Recognizing a helical surface on acetylglutamate kinase

A surface that mixes charged and oily side chains poses a double problem: a binder must cover the nonpolar patches while compensating the polar groups it takes out of water. This site on acetylglutamate kinase from Bacillota is such a surface, largely helical, with methionines and leucines set among carboxylates, amides and basic groups. The binder is a 79-residue miniprotein with two helices joined by a loop. All structures here are models, and the effects on binding are estimates that no experiment has tested.

Target sequence: MFRKLWEQHSTWTRAAIVSLVFDLPDQDVVINRLLRNPTDFKETFIPFFGVEDATEFEKLLTDHLVLAAQIIQATKAGDSEGAAQAEKMWYDNGNEIAAFLGRVNPYWSEAQWRLMMREHLDLVKAEATYMLTGQYDKSVSVYDTIEQQASMMADEMAYGLIRQFRI

Starting binder sequence: MSRRLRRELRAERRELFGEMAELSRRILAVHDANDELSPENRREVDELEREFGEVYARYDAFLAREFEAERRARRRARQ

The predicted pose of the binder on its target:
């Protein structure tokens, strides 16, 4: 369940990065597909936390993906100030996601999720930066690391629900 | 579950996450320190990714042990 969601998160994020960096004609469709990922997470969370909390997570994760796109768009436009601002908001959003997870489940540590989210963002930032600067081998290499780290986050998420709800 | 066991499990979790996070940082450091992904740098990254996989396997085994410890504790509390 969560391994699929985090795998799709990683895969469609990279697809969106590539489409945005190279101004591909598919970018709107790819971004729309990526933005289903927060809704899929919401649907998974509803039985455990209810609609209100699940919707809050959907918004946090949607903002996360929108901010990532904004960083790339600002960078391509030569808008260094806009890119730096979007990046700061992106890392702040990662901390907000960790805070949400720590609030809704006693088996999800906010401190641990801040660490995992920061590592996730550092890796995705590197992936995008290498793509933007023509370092394609590095971008591909770091995706393998992104995927492995995402699997760890998926397992933490799933195991924390099993512990909380004894399923 | 006893306080000692709970403390030990928490410490092991923190250690495993720290090891994986450090390996991720080292991979990025190799990429950032070099202009190219040379055969030498690629071998270094590949070794770090192999090490990450080994730590992840230990983490996966840890999750199973933690789950079993909690199941045993729940059975005792029910009695």
């Amino acid at each position: 369940m969560f391994r699929k969601l985090w795998e799709q998160h990683s895969t469609w994020t990279r697809a969106a990065i590539v489409s945005l960096v190279f101004d591909l004609p598919d970018q709107d469709v790819v971004i729309n597909r990526l933005l289903r990922n927060p809704t899929d997470f919401k649907e998974t969370f509803i039985p455990f936390f209810g609609v209100e909390d699940a919707t809050e997570f959907e918004k946090l994760l949607t903002d996360h993906l929108v901010l990532a796109a904004q960083i790339i768009q600002a960078t391509k436009a030569g808008d260094s100030e806009g890119a730096a601002q979007a990046e700061k908001m992106w890392y702040d959003n990662g901390n907000e996601i960790a805070a949400f997870l720590g609030r809704v489940n006693p088996y999800w540590s906010e401190a641990q999720w801040r660490l995992m989210m920061r590592e996730h963002l550092d890796l995705v930032k590197a992936e995008a930066t290498y793509m933007l600067t023509g370092q394609y081998d590095k971008s591909v290499s770091v995706y393998d690391t992104i995927e492995q780290q995402a699997s760890m986050m998926a397992d933490e998420m799933a195991y924390g629900l099993i512990r909380q709800f004894r399923i | 579950m006893s306080r000692r066991l709970r403390r030990e499990l928490r410490a092991e979790r923190r250690e495993l996450f720290g090891e994986m996070a450090e390996l991720s940082r080292r991979i990025l450091a190799v990429h950032d320190a070099n202009d190219e992904l040379s055969p030498e740098n690629r071998r270094e990254v590949d070794e770090l990714e192999r090490e990450f996989g080994e730590v992840y396997a230990r983490y996966d085994a840890f999750l199973a042990r933690e789950f079993e410890a909690e199941r045993r504790a729940r059975r005792r509390a029910r009695q």

Each candidate carries edits to the binder and is compared with the reference, the best design up to that point. The starting binder is the first reference.

The first candidate combines F17S and S24M in the first helix, and predicted affinity falls sharply. Binder Phe17 lies against target Gln112, Met116, Met152 and Glu156, whereas serine only grazes Gln112. Binder Met24 adds packing on target Glu119 and Gln149. Uncovering the methionines is a plausible cost, though either edit could be responsible.

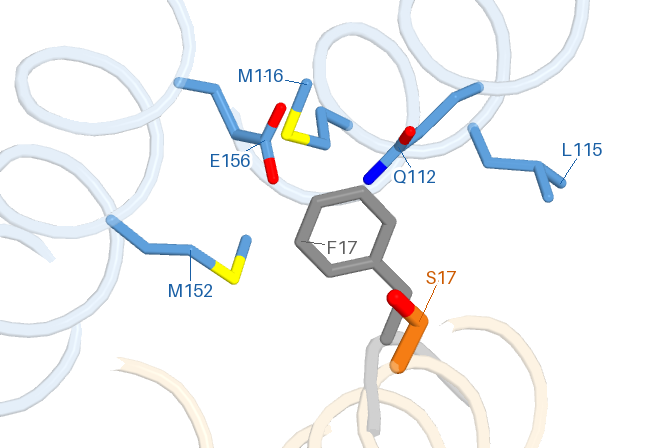
F17S, with the old side chain in gray, the new in orange, and target residues including Gln112, Met116 and Met152 in blue. These views use one predicted model apiece and draw its polar contacts as dashes; the text follows the consensus of the predictions, so the two can differ.

With H31Y and D32V, at the end of that helix, predicted binding is much weaker. In the reference, binder His31 rests on target Tyr130 and Lys138 and hydrogen-bonds to Ser141, while binder Asp32 hydrogen-bonds to Tyr130. The candidate cannot be placed reliably on the target, so disruption of this polar cluster is only a tentative explanation.

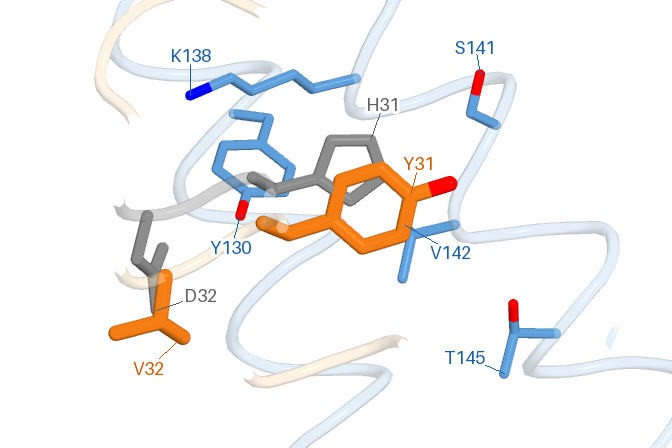
H31Y and D32V near target Tyr130, Lys138 and Ser141.

Pairing E36R in the loop with F52W in the second helix leaves predicted affinity essentially unchanged. Binder residue 36 stays at the fringe of the interface. The larger ring at 52 keeps target Gln148 and trades Gln149 for Met152, while binder Tyr59 loses its packing on that methionine. Contacts seem to be redistributed without net gain, and the reference stands.

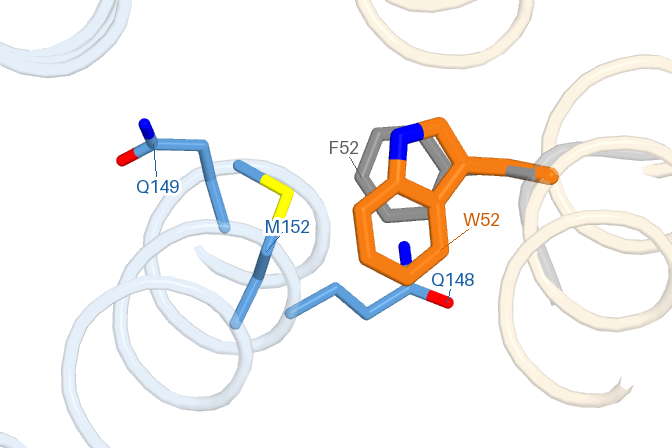
F52W with target Gln148, Gln149 and Met152.

E70R, farther along the second helix, is predicted to be damaging. Binder Glu70 forms a salt bridge with target Arg163. Arginine still lies against that residue but brings two positive charges together, which probably explains the loss.

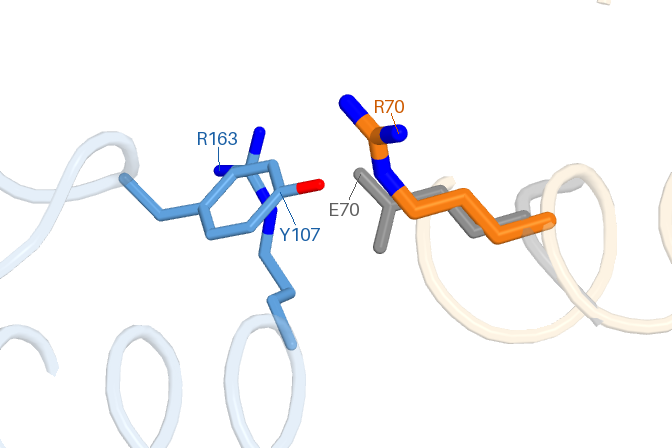
E70R with target Tyr107 and Arg163.

A candidate with E49Q and F52Y, both in the second helix, is predicted to bind more tightly. Binder Glu49 sits close to the like-charged target Asp144. Glutamine removes that repulsion, keeps a hydrogen bond to target Thr145 and packs against both residues. Binder Tyr52 retains the ring's contacts with target Gln148 and Gln149, adds packing on Thr145 and hydrogen-bonds to Glu119. Both changes suit an acidic surface, but their contributions cannot be separated. This candidate becomes the reference.

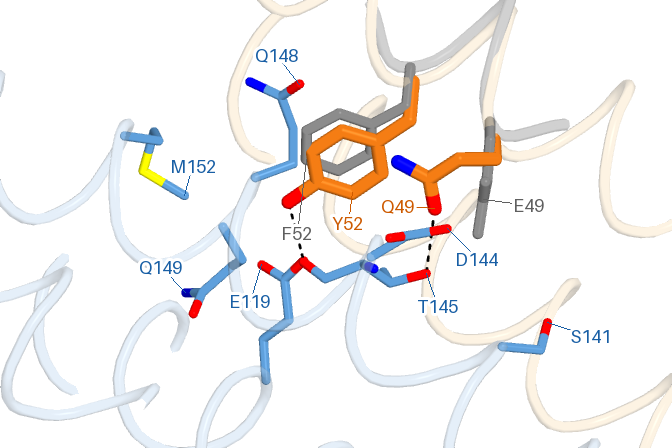
E49Q and F52Y among target Glu119, Asp144, Thr145, Gln148 and Gln149.

E70D is predicted to be tolerated, with no gain to carry forward. The shorter aspartate gives up packing on target Arg163 but preserves the salt bridge. Taken with the arginine variant, this suggests that charge matters more than length here.

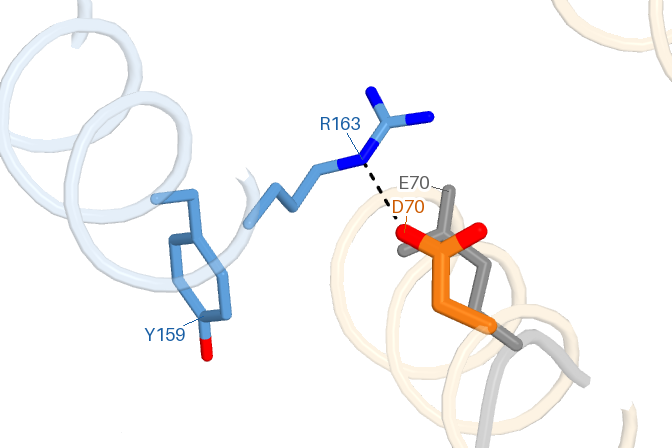
E70D with target Tyr159 and Arg163.

Predicted affinity also holds steady with Y56H, midway along the second helix. Binder Tyr56 hydrogen-bonds to target Arg3 and Asp155 and packs on Gln148, Ser151 and Met152. Histidine loses Arg3, hydrogen-bonds to Gln148 and Asp155, and still covers Ser151 and Met152. Either polar ring appears adequate, and tyrosine stays.

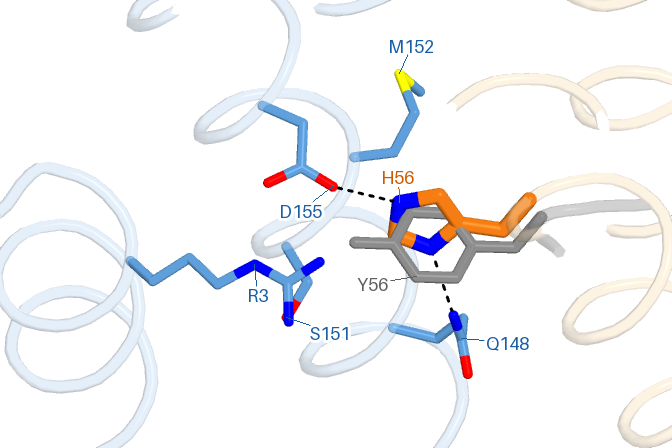
Y56H with target Arg3, Gln148, Ser151, Met152 and Asp155.

In the loop, L37Y makes no clear difference to predicted binding. Tyrosine keeps the leucine's packing on target Asp137 and Lys138 and adds a hydrogen bond to Ser141. That bond may merely replace one to water, and the edit is not kept.

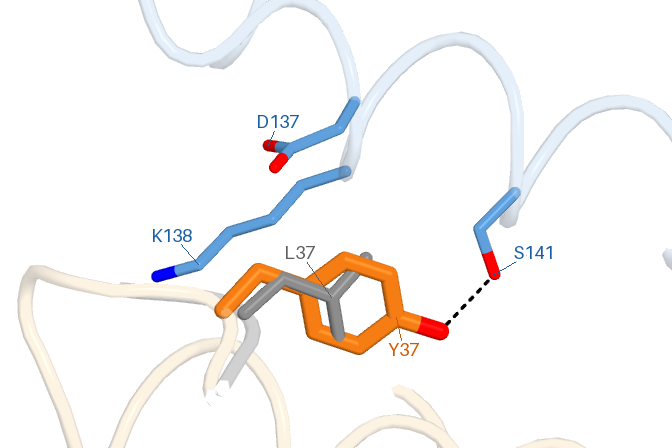
L37Y with target Asp137, Lys138 and Ser141.

When F17A is combined with D32I, predicted binding is weaker. Alanine only brushes target Gln112 and Leu115, giving up the phenyl ring's broad contact, and isoleucine cannot make the hydrogen bond from binder Asp32 to target Tyr130. Either loss could matter, and new contacts elsewhere apparently fail to compensate.

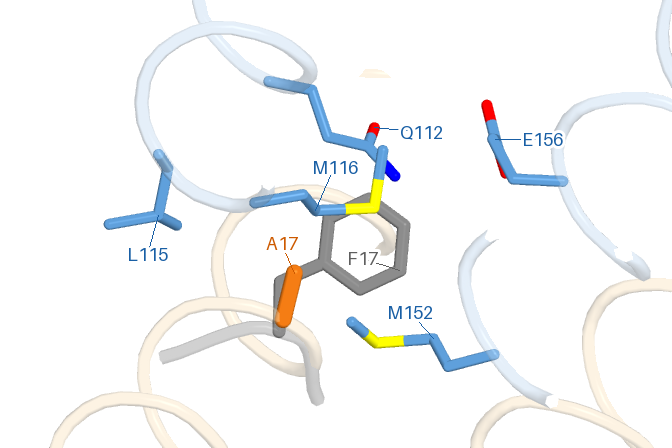
F17A with target Gln112, Leu115, Met116, Met152 and Glu156.

F17I is predicted to be advantageous. Isoleucine retains packing on target Gln112, Met116 and Glu156 but no longer reaches Met152, and binder Leu63 gains contact with target Asp155. Unlike serine or alanine, it keeps substantial nonpolar bulk here. Its branched shape may fit better than a flat ring, although the contacts do not establish why. The candidate becomes the new reference.

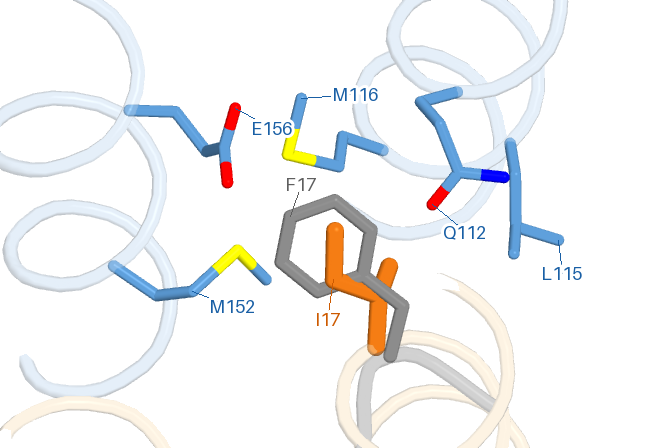
F17I with target Gln112, Met116, Met152 and Glu156.

Predicted affinity falls with R13Y in the first helix and L37K in the loop. Binder Tyr13 replaces a salt bridge to target Glu156 with a neutral hydrogen bond and packing. Binder Lys37 gains a salt bridge to target Asp137 but loses the leucine's packing, and binder Gln49 stops packing on target Asp144 and Thr145. The new ion pair seems insufficient to offset these losses, which cannot be assigned to one edit.

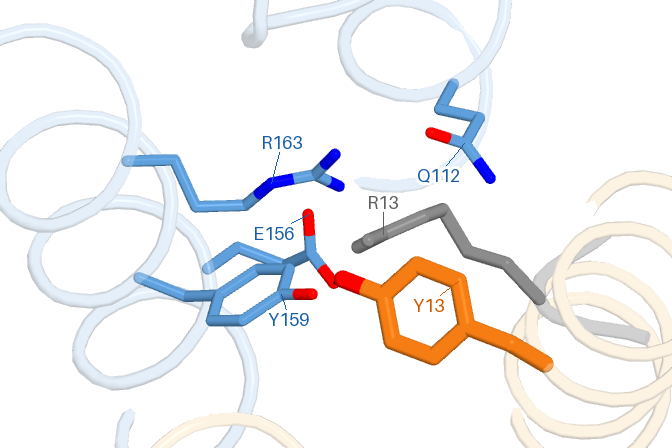
R13Y with target Gln112, Glu156 and Arg163.

The candidate bearing Y59W, in the second helix, is predicted to bind about as tightly as the reference, which is retained. Both rings pack on target Met152 and Glu156. Tryptophan exchanges hydrogen bonds to Glu156 for one to the backbone of Met152, apparently an even trade.

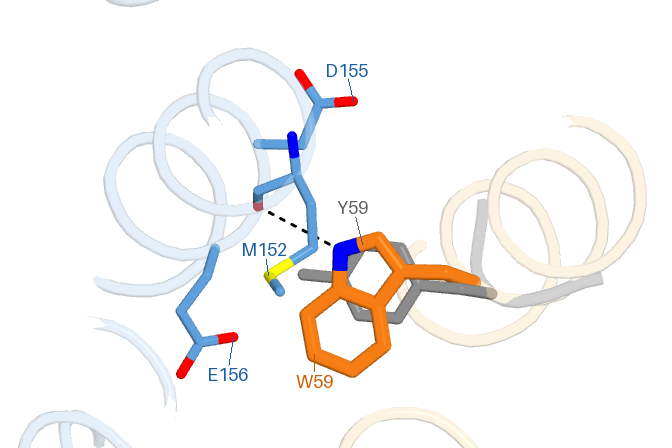
Y59W with target Met152, Asp155 and Glu156.

Together, L37Q and D60L are predicted to be tolerated, without displacing the reference. Binder Gln37 keeps contact with target Asp137 but loses Lys138. In the second helix, Leu60 removes both a salt bridge to target Arg3 and a repulsion from Asp155, effects that may cancel.

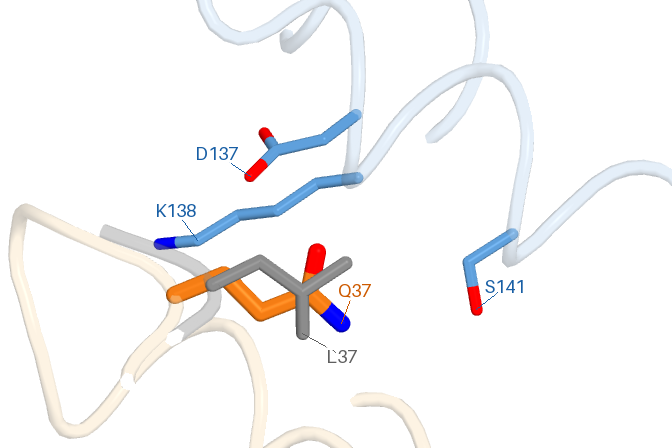
L37Q with target Asp137, Lys138 and Ser141.

R14K and L28Y alter the first helix, and the candidate is predicted to bind far more weakly. Binder Lys14 settles against target Gln112, which the arginine scarcely reaches. Binder Leu28 packs on target Asp122, Leu123 and Ala126, whereas tyrosine hydrogen-bonds to Asp122 and loses Leu123. A poor fit of the large ring on this nonpolar patch is plausible, but neither edit is tested alone.

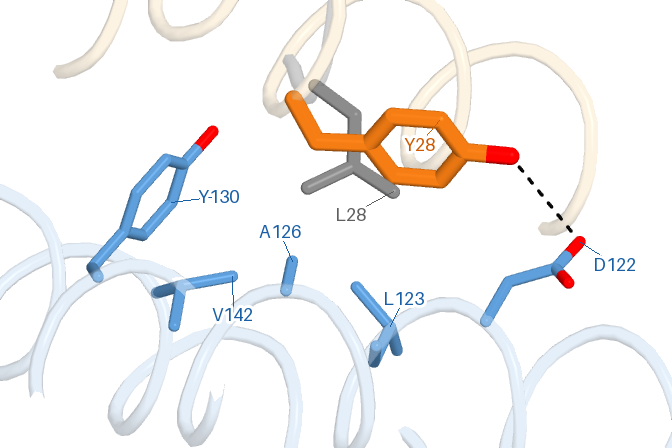
L28Y with target Asp122, Leu123, Ala126 and Tyr130.

With L63Y in the second helix, predicted affinity falls. Tyrosine keeps the leucine's contact with target Tyr159 but loses Asp155, and the salt bridge between binder Glu70 and target Arg163 disappears. The bulkier side chain may disturb how this part of the helix sits.

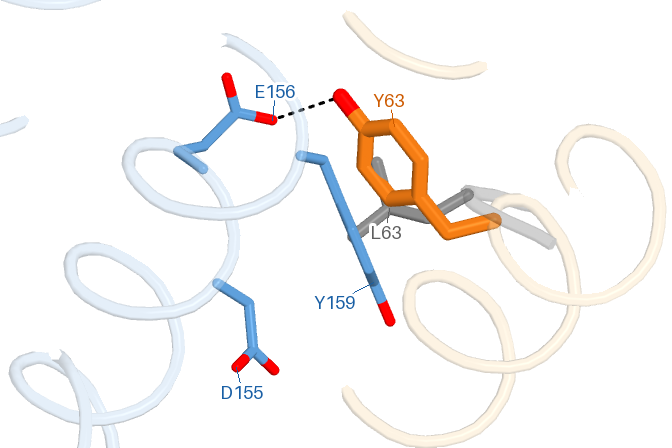
L63Y with target Asp155, Glu156 and Tyr159.

M20F, in the first helix, has little effect on predicted binding and is not adopted. Methionine and phenylalanine both pack on target Met152, while contacts elsewhere are gained and lost. Either nonpolar group appears to serve.

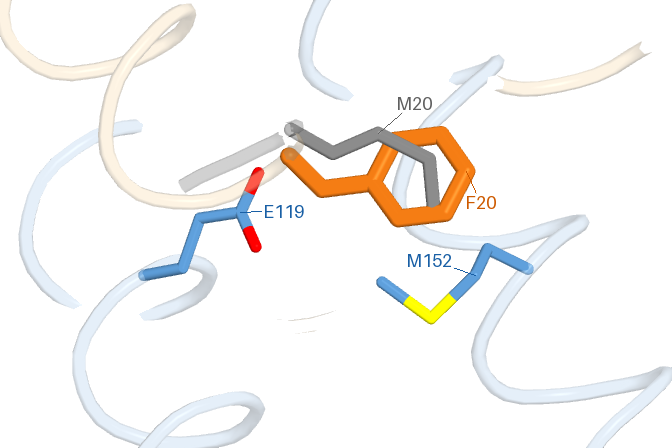
M20F with target Glu119 and Met152.

A64V with R74E, both in the second helix, leaves predicted binding much the same. Binder residue 64 hardly meets target Tyr159 in either form. Binder Glu74 turns a repulsion from target Arg166 into a salt bridge, yet the pair brings no benefit, perhaps because water screens charges at this end of the interface. The reference is unchanged.

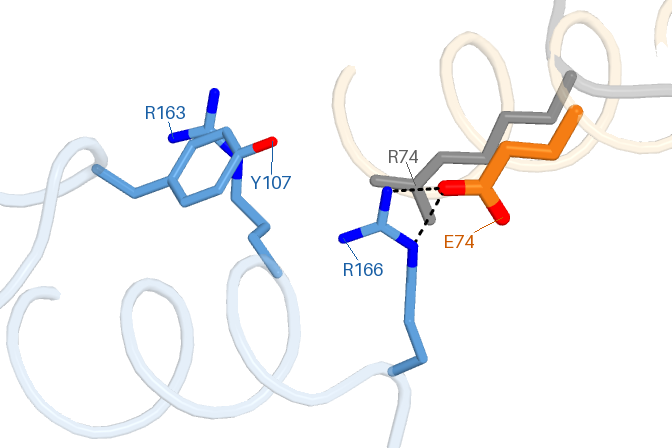
R74E with target Tyr107, Arg163 and Arg166.

The best design overall carries E49Q, F52Y and F17I. Its modeled interface is confidently placed, and its predicted binding is much stronger than that of the starting binder.

Final binder sequence: MSRRLRRELRAERRELIGEMAELSRRILAVHDANDELSPENRREVDELQREYGEVYARYDAFLAREFEAERRARRRARQ

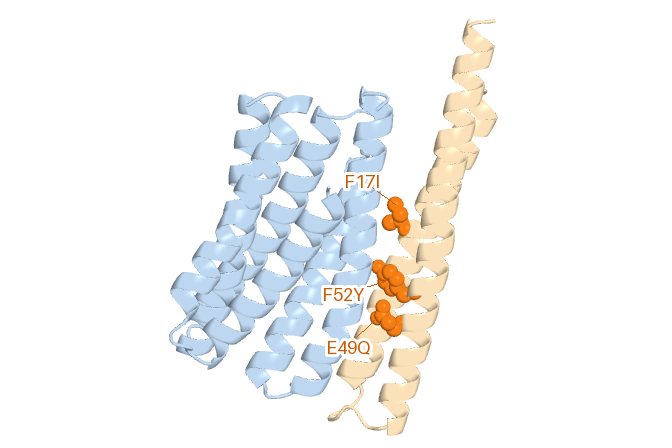
The final complex, with the target in pale blue, the binder in pale orange and the side chains that differ from the start as orange spheres.

For this target, the predictions favor nonpolar side chains of moderate size: isoleucine at binder position 17 against target Met116, leucine at 28 against Leu123, and leucine at 63 against Tyr159. Target Met152 is covered by methionine or phenylalanine at binder position 20 and by rings capable of hydrogen bonding at 56 and 59. Near target Asp144 and Glu119, the favored combination is a neutral amide at binder position 49 with tyrosine at 52. Binder position 70 calls for a carboxylate facing target Arg163.

The predictions disfavor arginine at binder position 70 and tyrosine at 63. On the less certain evidence of paired edits, they also argue against very small residues at 17 and tyrosine at 28, and for retaining binder Arg13 opposite target Glu156 and binder His31 and Asp32 beside target Tyr130. Extra polar contacts from binder positions 37 and 74 bring no predicted gain in the candidates examined.